# Designing a helical minibinder for 6-phosphogluconolactonase

An arginine on a surface loop marks one end of this site on bacterial 6-phosphogluconolactonase. The rest consists of further loops and short helices, where small nonpolar side chains lie among acidic ones. Facing it is a 91-residue minibinder that presents two helices.

Target sequence: MRIIRAQDGFPEAAAGALSRAVQDALLRKPRVSLALSGGSTPLPALERLARADLDWTRVDIYQVDERVASTGDPARNLVGQSAALLDHVPASLHPMLVEAADLEDAAERYAADLPEALDVVHLGIGDDGHTASLVPGDSVLDVTDRQVAVTQPYRGHRRMTLTFPALERAGAIIWIVSGASKAPMIERLLAADPTIPAGRVPQDRALLITDRPPSP

Starting binder: MKFSDEVSSEIEKERRKVMTEYEIAKEELRELLRKYYRLKAKIGDGEASPEDEKEFDEVKEEIKEVYIEVLDLKEILDKLEEKLEELEKKR

Predicted structure:
């Protein structure tokens, strides 16, 4: 896995990586798909990405995961994503339908809406090694036959999430990870540690953007 | 009360304080989101005044600030809960 370490200019480096990946795909395809994770870490990068010189009318934006909650619930990943990026660009938006009464049906419909392979996927990593909502101990980790699945409650919400099959098809994977508390998980990610969910994601088309310095 | 019980009690006190701050911030964000969606609908229907559009821009900026606060408080809360679980295991 290639690494960019940016102690200064971390949001700029992350936005640059995302915009470059999207632009490279736009040079090859009439439409390009971008899937976004939640969290506070990527928000400054998403704000900068909104100002990138991209033909956003050719971009379809998906979510990597979402908290199952009503429209307007503060827990939604869509809150930060909309404020930082989606409200500012003329991209086509494909939010996860987590308001639906039948979540399994909604996951199935979302999977049918996905392209065969997502072109660019942004991922973060949790302190427990999860990525997306691929949470340790959840049966979602064993899904092999669906692109989108629903989890048990994790930290207060059920989640709808892209699965390992979906991530395995991705064209480019951009990890955006910051903070001293993440250093152990960065080491395990780089080692492709199979005992954490993040370590099971393909390494050969992944780029890590981090503010962490090299270990001494 | 033993030393370990005193430490656990102080962490529980802090957790409850952070929980209160978290719930207040969440309710503030929920109110901003109600306003956001109301204004977004008016803009989409072509019924927004210039004052509505200015308010929408202000609400979006407020949402960004409060959303980060909500996420930061949740992270602190999760760490406090982990610490309490660790102390319970040592008892």

All structures and binding effects described here are computed, and none has been measured. Each step mutates the baseline, meaning the best design so far, and is compared with it.

## The helical patch and the proline loop

What does K64V do in binder helix 2? Predicted binding is improved, and V64 joins the baseline. The lysine lay against target E47 and A83, forming a salt bridge with E47. Valine gives up that bridge but still touches both residues and adds target A84. Nearby, binder K60 and I63 reach A83 and binder I68 meets target P44, while binder Y37 loses target T71. A compact nonpolar side chain probably lets the helix sit more closely against the two alanines.

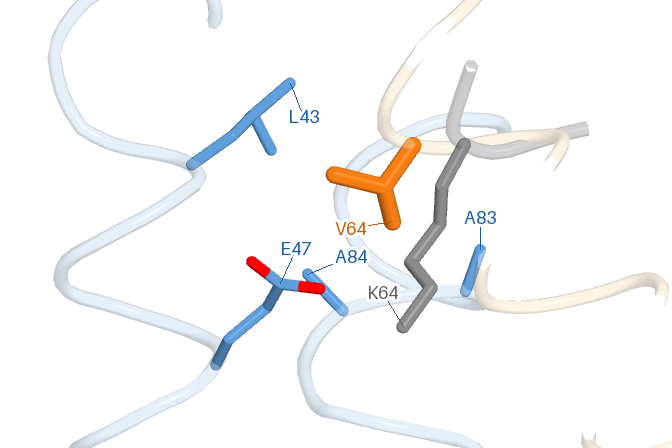
K64V among target L43, E47, A83 and A84, with the old side chain in gray, the new one in orange and target residues in blue. These views use one predicted model apiece and draw its polar contacts as dashes; a bond that most other predictions lack is treated as absent in the text.

How does L33F fare in binder helix 1? It scores far below the baseline. Leucine rested on target P74 and V79, whereas phenylalanine keeps only V79. Binder Y36 loses its packing against target D87, K40 its salt bridge to D87, and Y37 its contact with target G72. Binder Y67 does gain contact with P74, including a backbone hydrogen bond, but the rigid ring seems to lever helix 1 out of position.

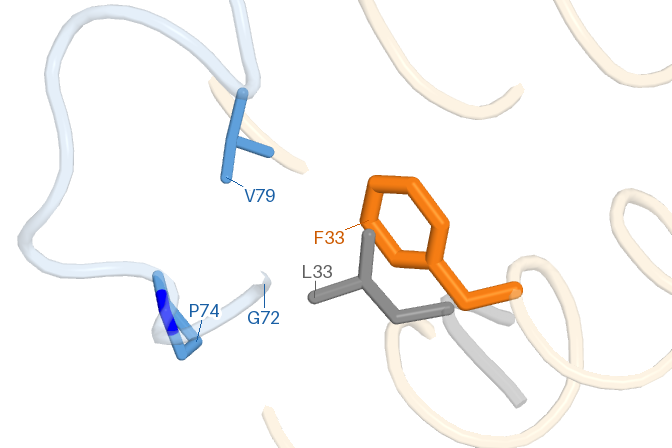
L33F beside target G72, P74 and V79.

What happens with Y67F, in helix 2? The mutation is predicted to be neutral, so tyrosine stays. Either ring lies against target L43, V79 and G80, and only the hydrogen bond to the backbone of target R76 disappears. This suggests that the ring contributes more than its hydroxyl.

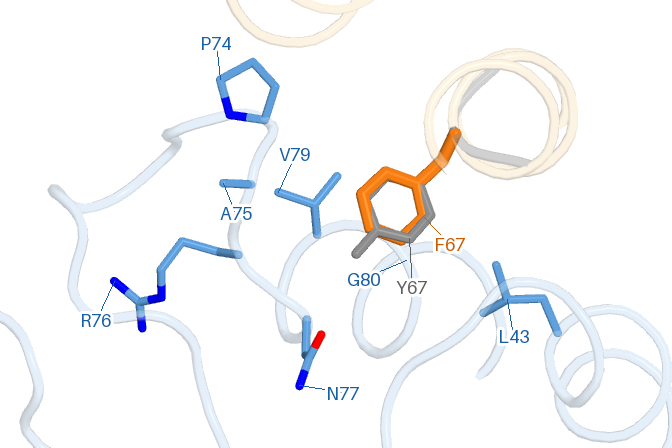
Y67F with target L43, V79, G80 and the stretch from P74 to N77.

## The charged end of helix 2

What is the effect of K79Y? Predicted binding is unchanged, and the baseline stands. Binder K79 formed a salt bridge with target D127, while tyrosine finds no lasting contact. That ion pair appears dispensable, as is common when water competes for both charges.

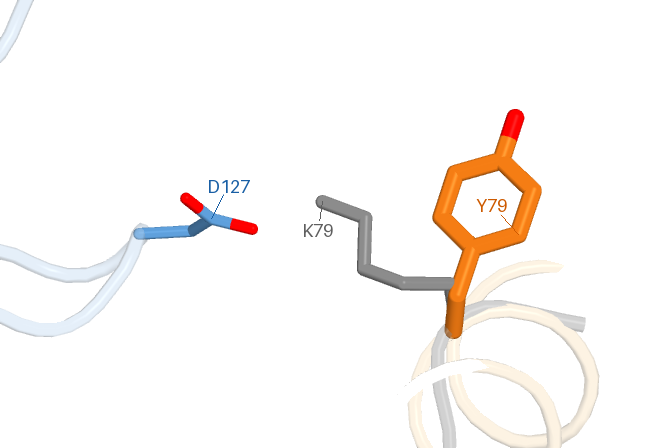
K79Y near target D127.

And D78Y, one position earlier? It ranks about level with the baseline and is not kept. Binder D78 lay against target R155 and paired with its charge. Tyrosine preserves the packing and hydrogen-bonds to the arginine's backbone. Meanwhile, binder E75 gains a salt bridge to R155 and binder E82 loses one, so the gains may simply offset the losses.

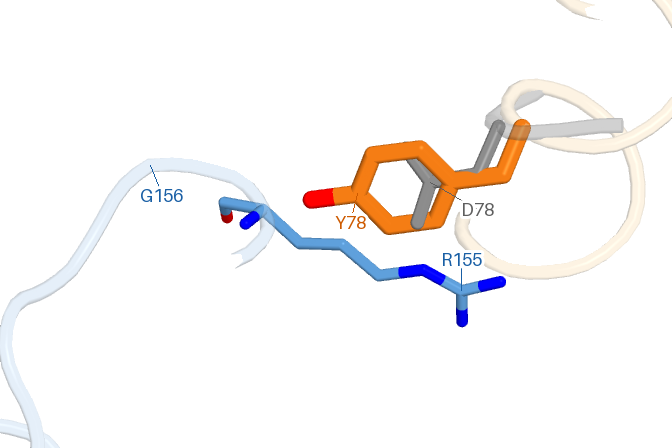
D78Y beside target R155 and G156.

What comes of E82D, a helical turn beyond position 78? It is predicted to be beneficial, making K64V/E82D the baseline. Both acids form a salt bridge with target R155, so the contacts alone do not explain the gain. Aspartate is shorter and may sacrifice less flexibility when it pairs with the arginine.

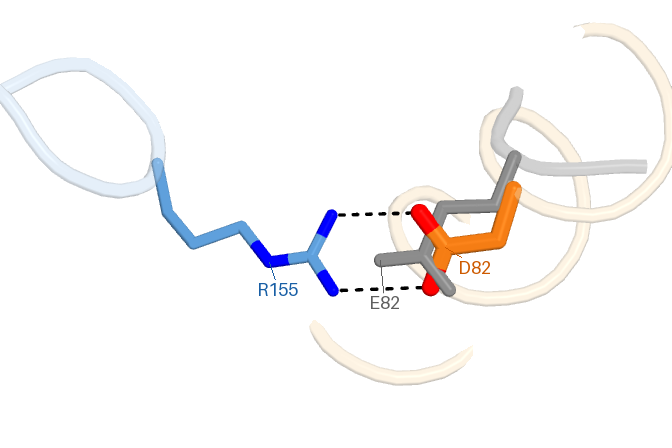
E82D next to target R155.

## Around the target's loops

How does L33I compare, back in helix 1? It is predicted to be tolerated, with no gain, and leucine remains. Isoleucine keeps leucine's contacts with target P74 and V79 and also touches G72. Taken with the phenylalanine result, this points to a space suited to a medium-sized aliphatic side chain.

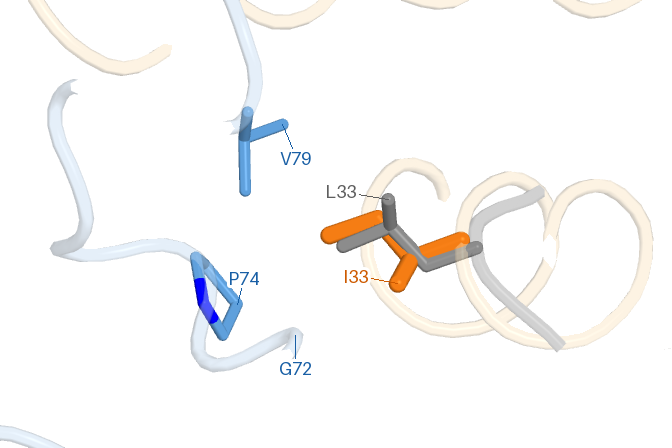
L33I beside target G72, P74 and V79.

What does D78H do in helix 2? It ranks worse and is dropped. Histidine still lies against target R155, but the salt bridge from position 78 is gone, as is the one from binder D82. Tyrosine also removed the charge here, yet it came with a backbone hydrogen bond and a replacement bridge from binder E75. Histidine brings neither, which may explain the difference, although the two were tested on different baselines.

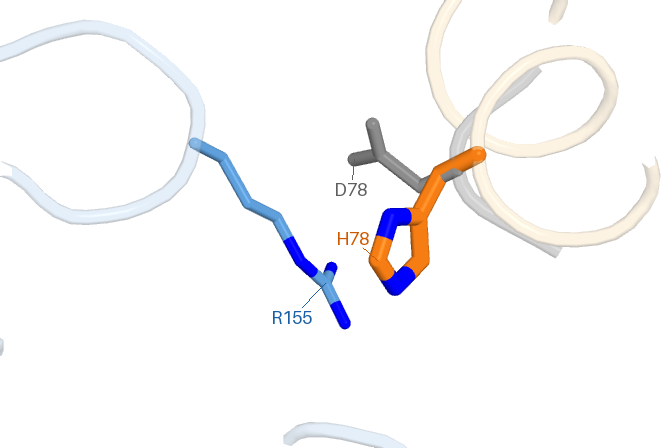
D78H facing target R155.

What about L80A, in the same helix? Predicted binding is unchanged, and leucine is retained. Neither side chain at binder position 80 makes a persistent contact with the target, so trimming it probably leaves the interface alone.

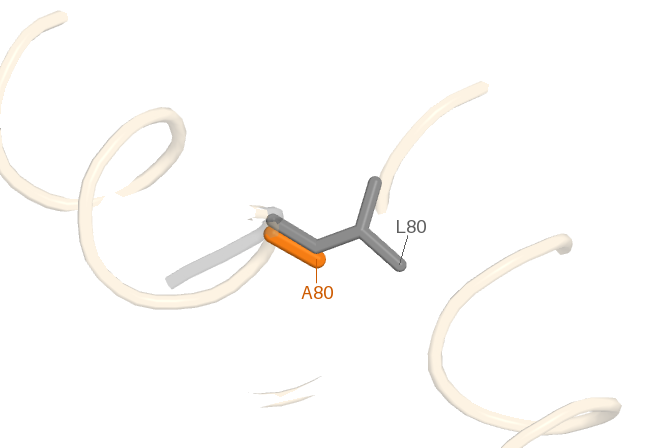
L80A, with no target residue close enough to be drawn.

Where does D82Y rank? It scores below the baseline, so aspartate stays. The salt bridge to target R155 is lost, and tyrosine makes no stable contact in its place. Both acids tried at binder position 82 can reach the arginine, so a negative charge seems to be what this position needs.

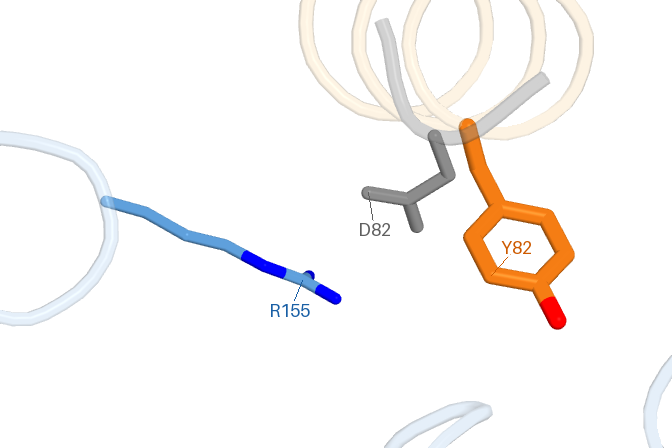
D82Y near target R155.

What follows from K79R? The swap is predicted to be neutral and is not carried forward. Arginine keeps lysine's salt bridge to target D127 and adds a hydrogen bond to target S181. Since lysine, arginine and tyrosine all fare alike, binder position 79 appears to contribute little.

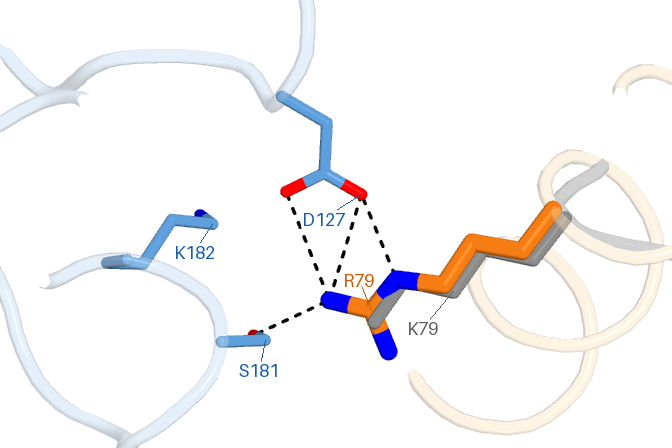
K79R with target D127, S181 and K182.

## The central stretch of helix 2

How does K60L perform? It scores about the same as the baseline, which keeps its lysine. Both side chains rest on target A83, D87 and H88, and with leucine present, binder Y37 gains a hydrogen bond to the backbone of target G72. Lysine probably serves here through its hydrocarbon stem, which leucine can imitate.

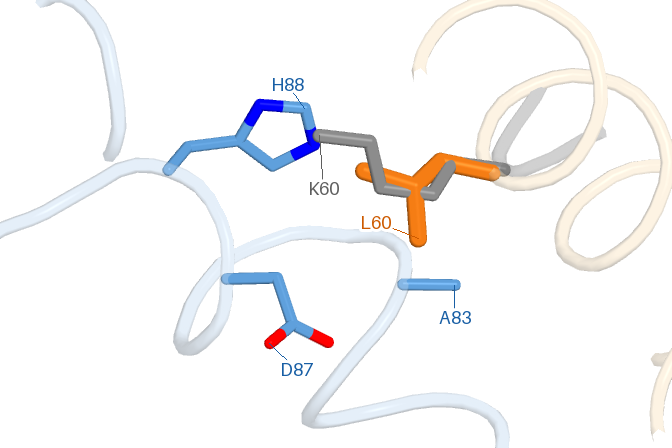
K60L against target A83, D87 and H88.

What is the result of I63F? It is predicted to be damaging and is set aside. Isoleucine touched target A83, and phenylalanine reaches V79 as well. Binder Y36, K40 and Y67 also gain contacts, with target A83, D87 and the P74 backbone respectively. However, binder R30 loses target P74, and binder L33 loses both P74 and V79. The ring seems to win its place on V79 by displacing part of helix 1.

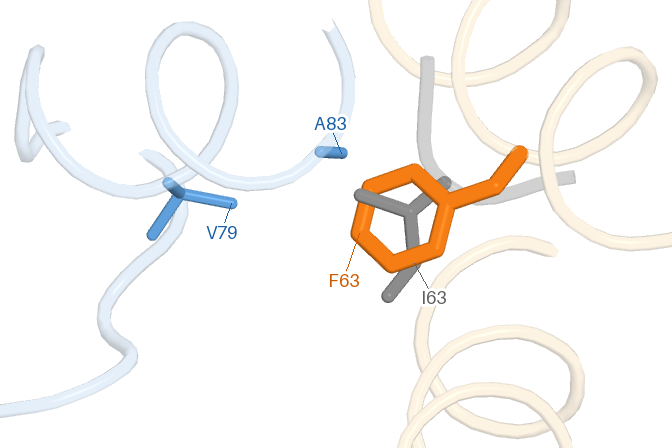
I63F beside target V79 and A83.

What happens when V64K restores the starting residue? Predicted binding is reduced, so valine stays. Lysine recovers the salt bridge to target E47 but leaves A84. Binder K60 loses target H88, I63 loses A83 and I68 loses S40, while binder L33 gains target G72. This agrees with the first step and suggests that close packing is worth more here than the ion pair.

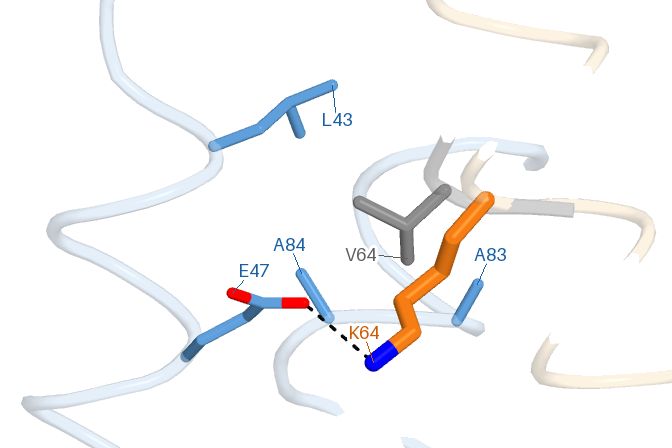
V64K among target L43, E47, A83 and A84.

How does D72T turn out? It is predicted to be deleterious and is not adopted. Binder D72 hydrogen-bonded to target S40, which the shorter, uncharged threonine only grazes. Binder L33, on the other helix, also loses target P74. The aspartate may therefore help hold the whole binder in position.

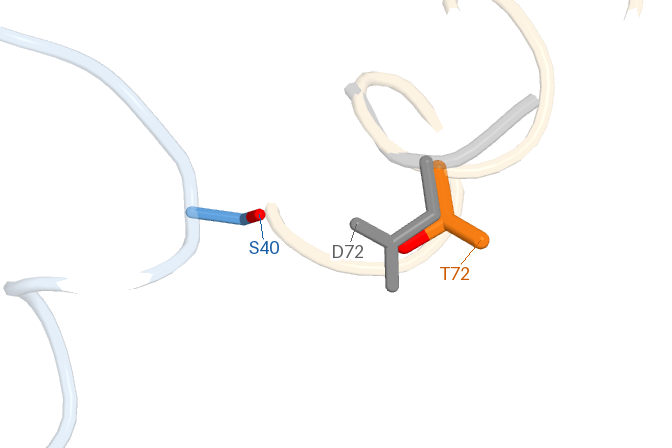
D72T next to target S40.

## The interface as a whole

The best design is K64V/E82D, which ranks better than the starting binder and has a confidently predicted interface.

Final sequence: MKFSDEVSSEIEKERRKVMTEYEIAKEELRELLRKYYRLKAKIGDGEASPEDEKEFDEVKEEIVEVYIEVLDLKEILDKLEDKLEELEKKR

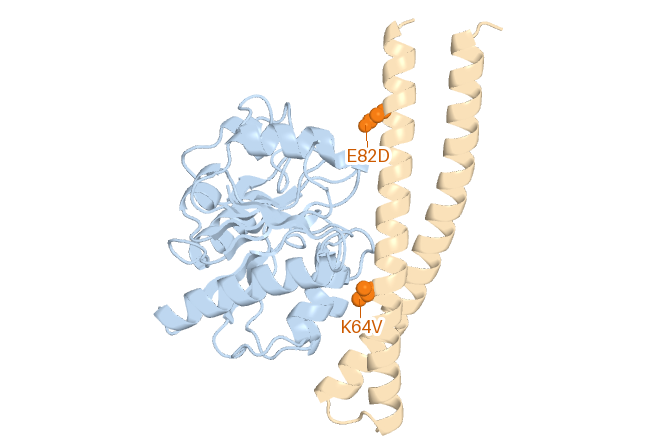
The final complex, with the target in pale blue, the binder in pale orange and the side chains that differ from the start as orange spheres.

The predictions favor close nonpolar packing at the center of this site. Binder position 64 does better with compact valine than with lysine against target A83 and A84. Position 33 suits leucine or isoleucine over target P74 and V79, and position 63 suits isoleucine against A83. At position 67, either tyrosine or phenylalanine can cover target L43, V79 and G80.

Toward the edge, the predictions favor acids: aspartate at binder position 72 for target S40, and aspartate over glutamate at 82 for target R155. Position 78 accepts aspartate or, alongside E82, tyrosine. Positions 60, 79 and 80 tolerate the substitutions tried.

The changes to avoid are phenylalanine at 33 or 63, histidine at 78, tyrosine at 82 and threonine at 72. More generally, the predictions discourage mutations that pull binder L33 off target P74 or cost R155 its acidic partners without replacement.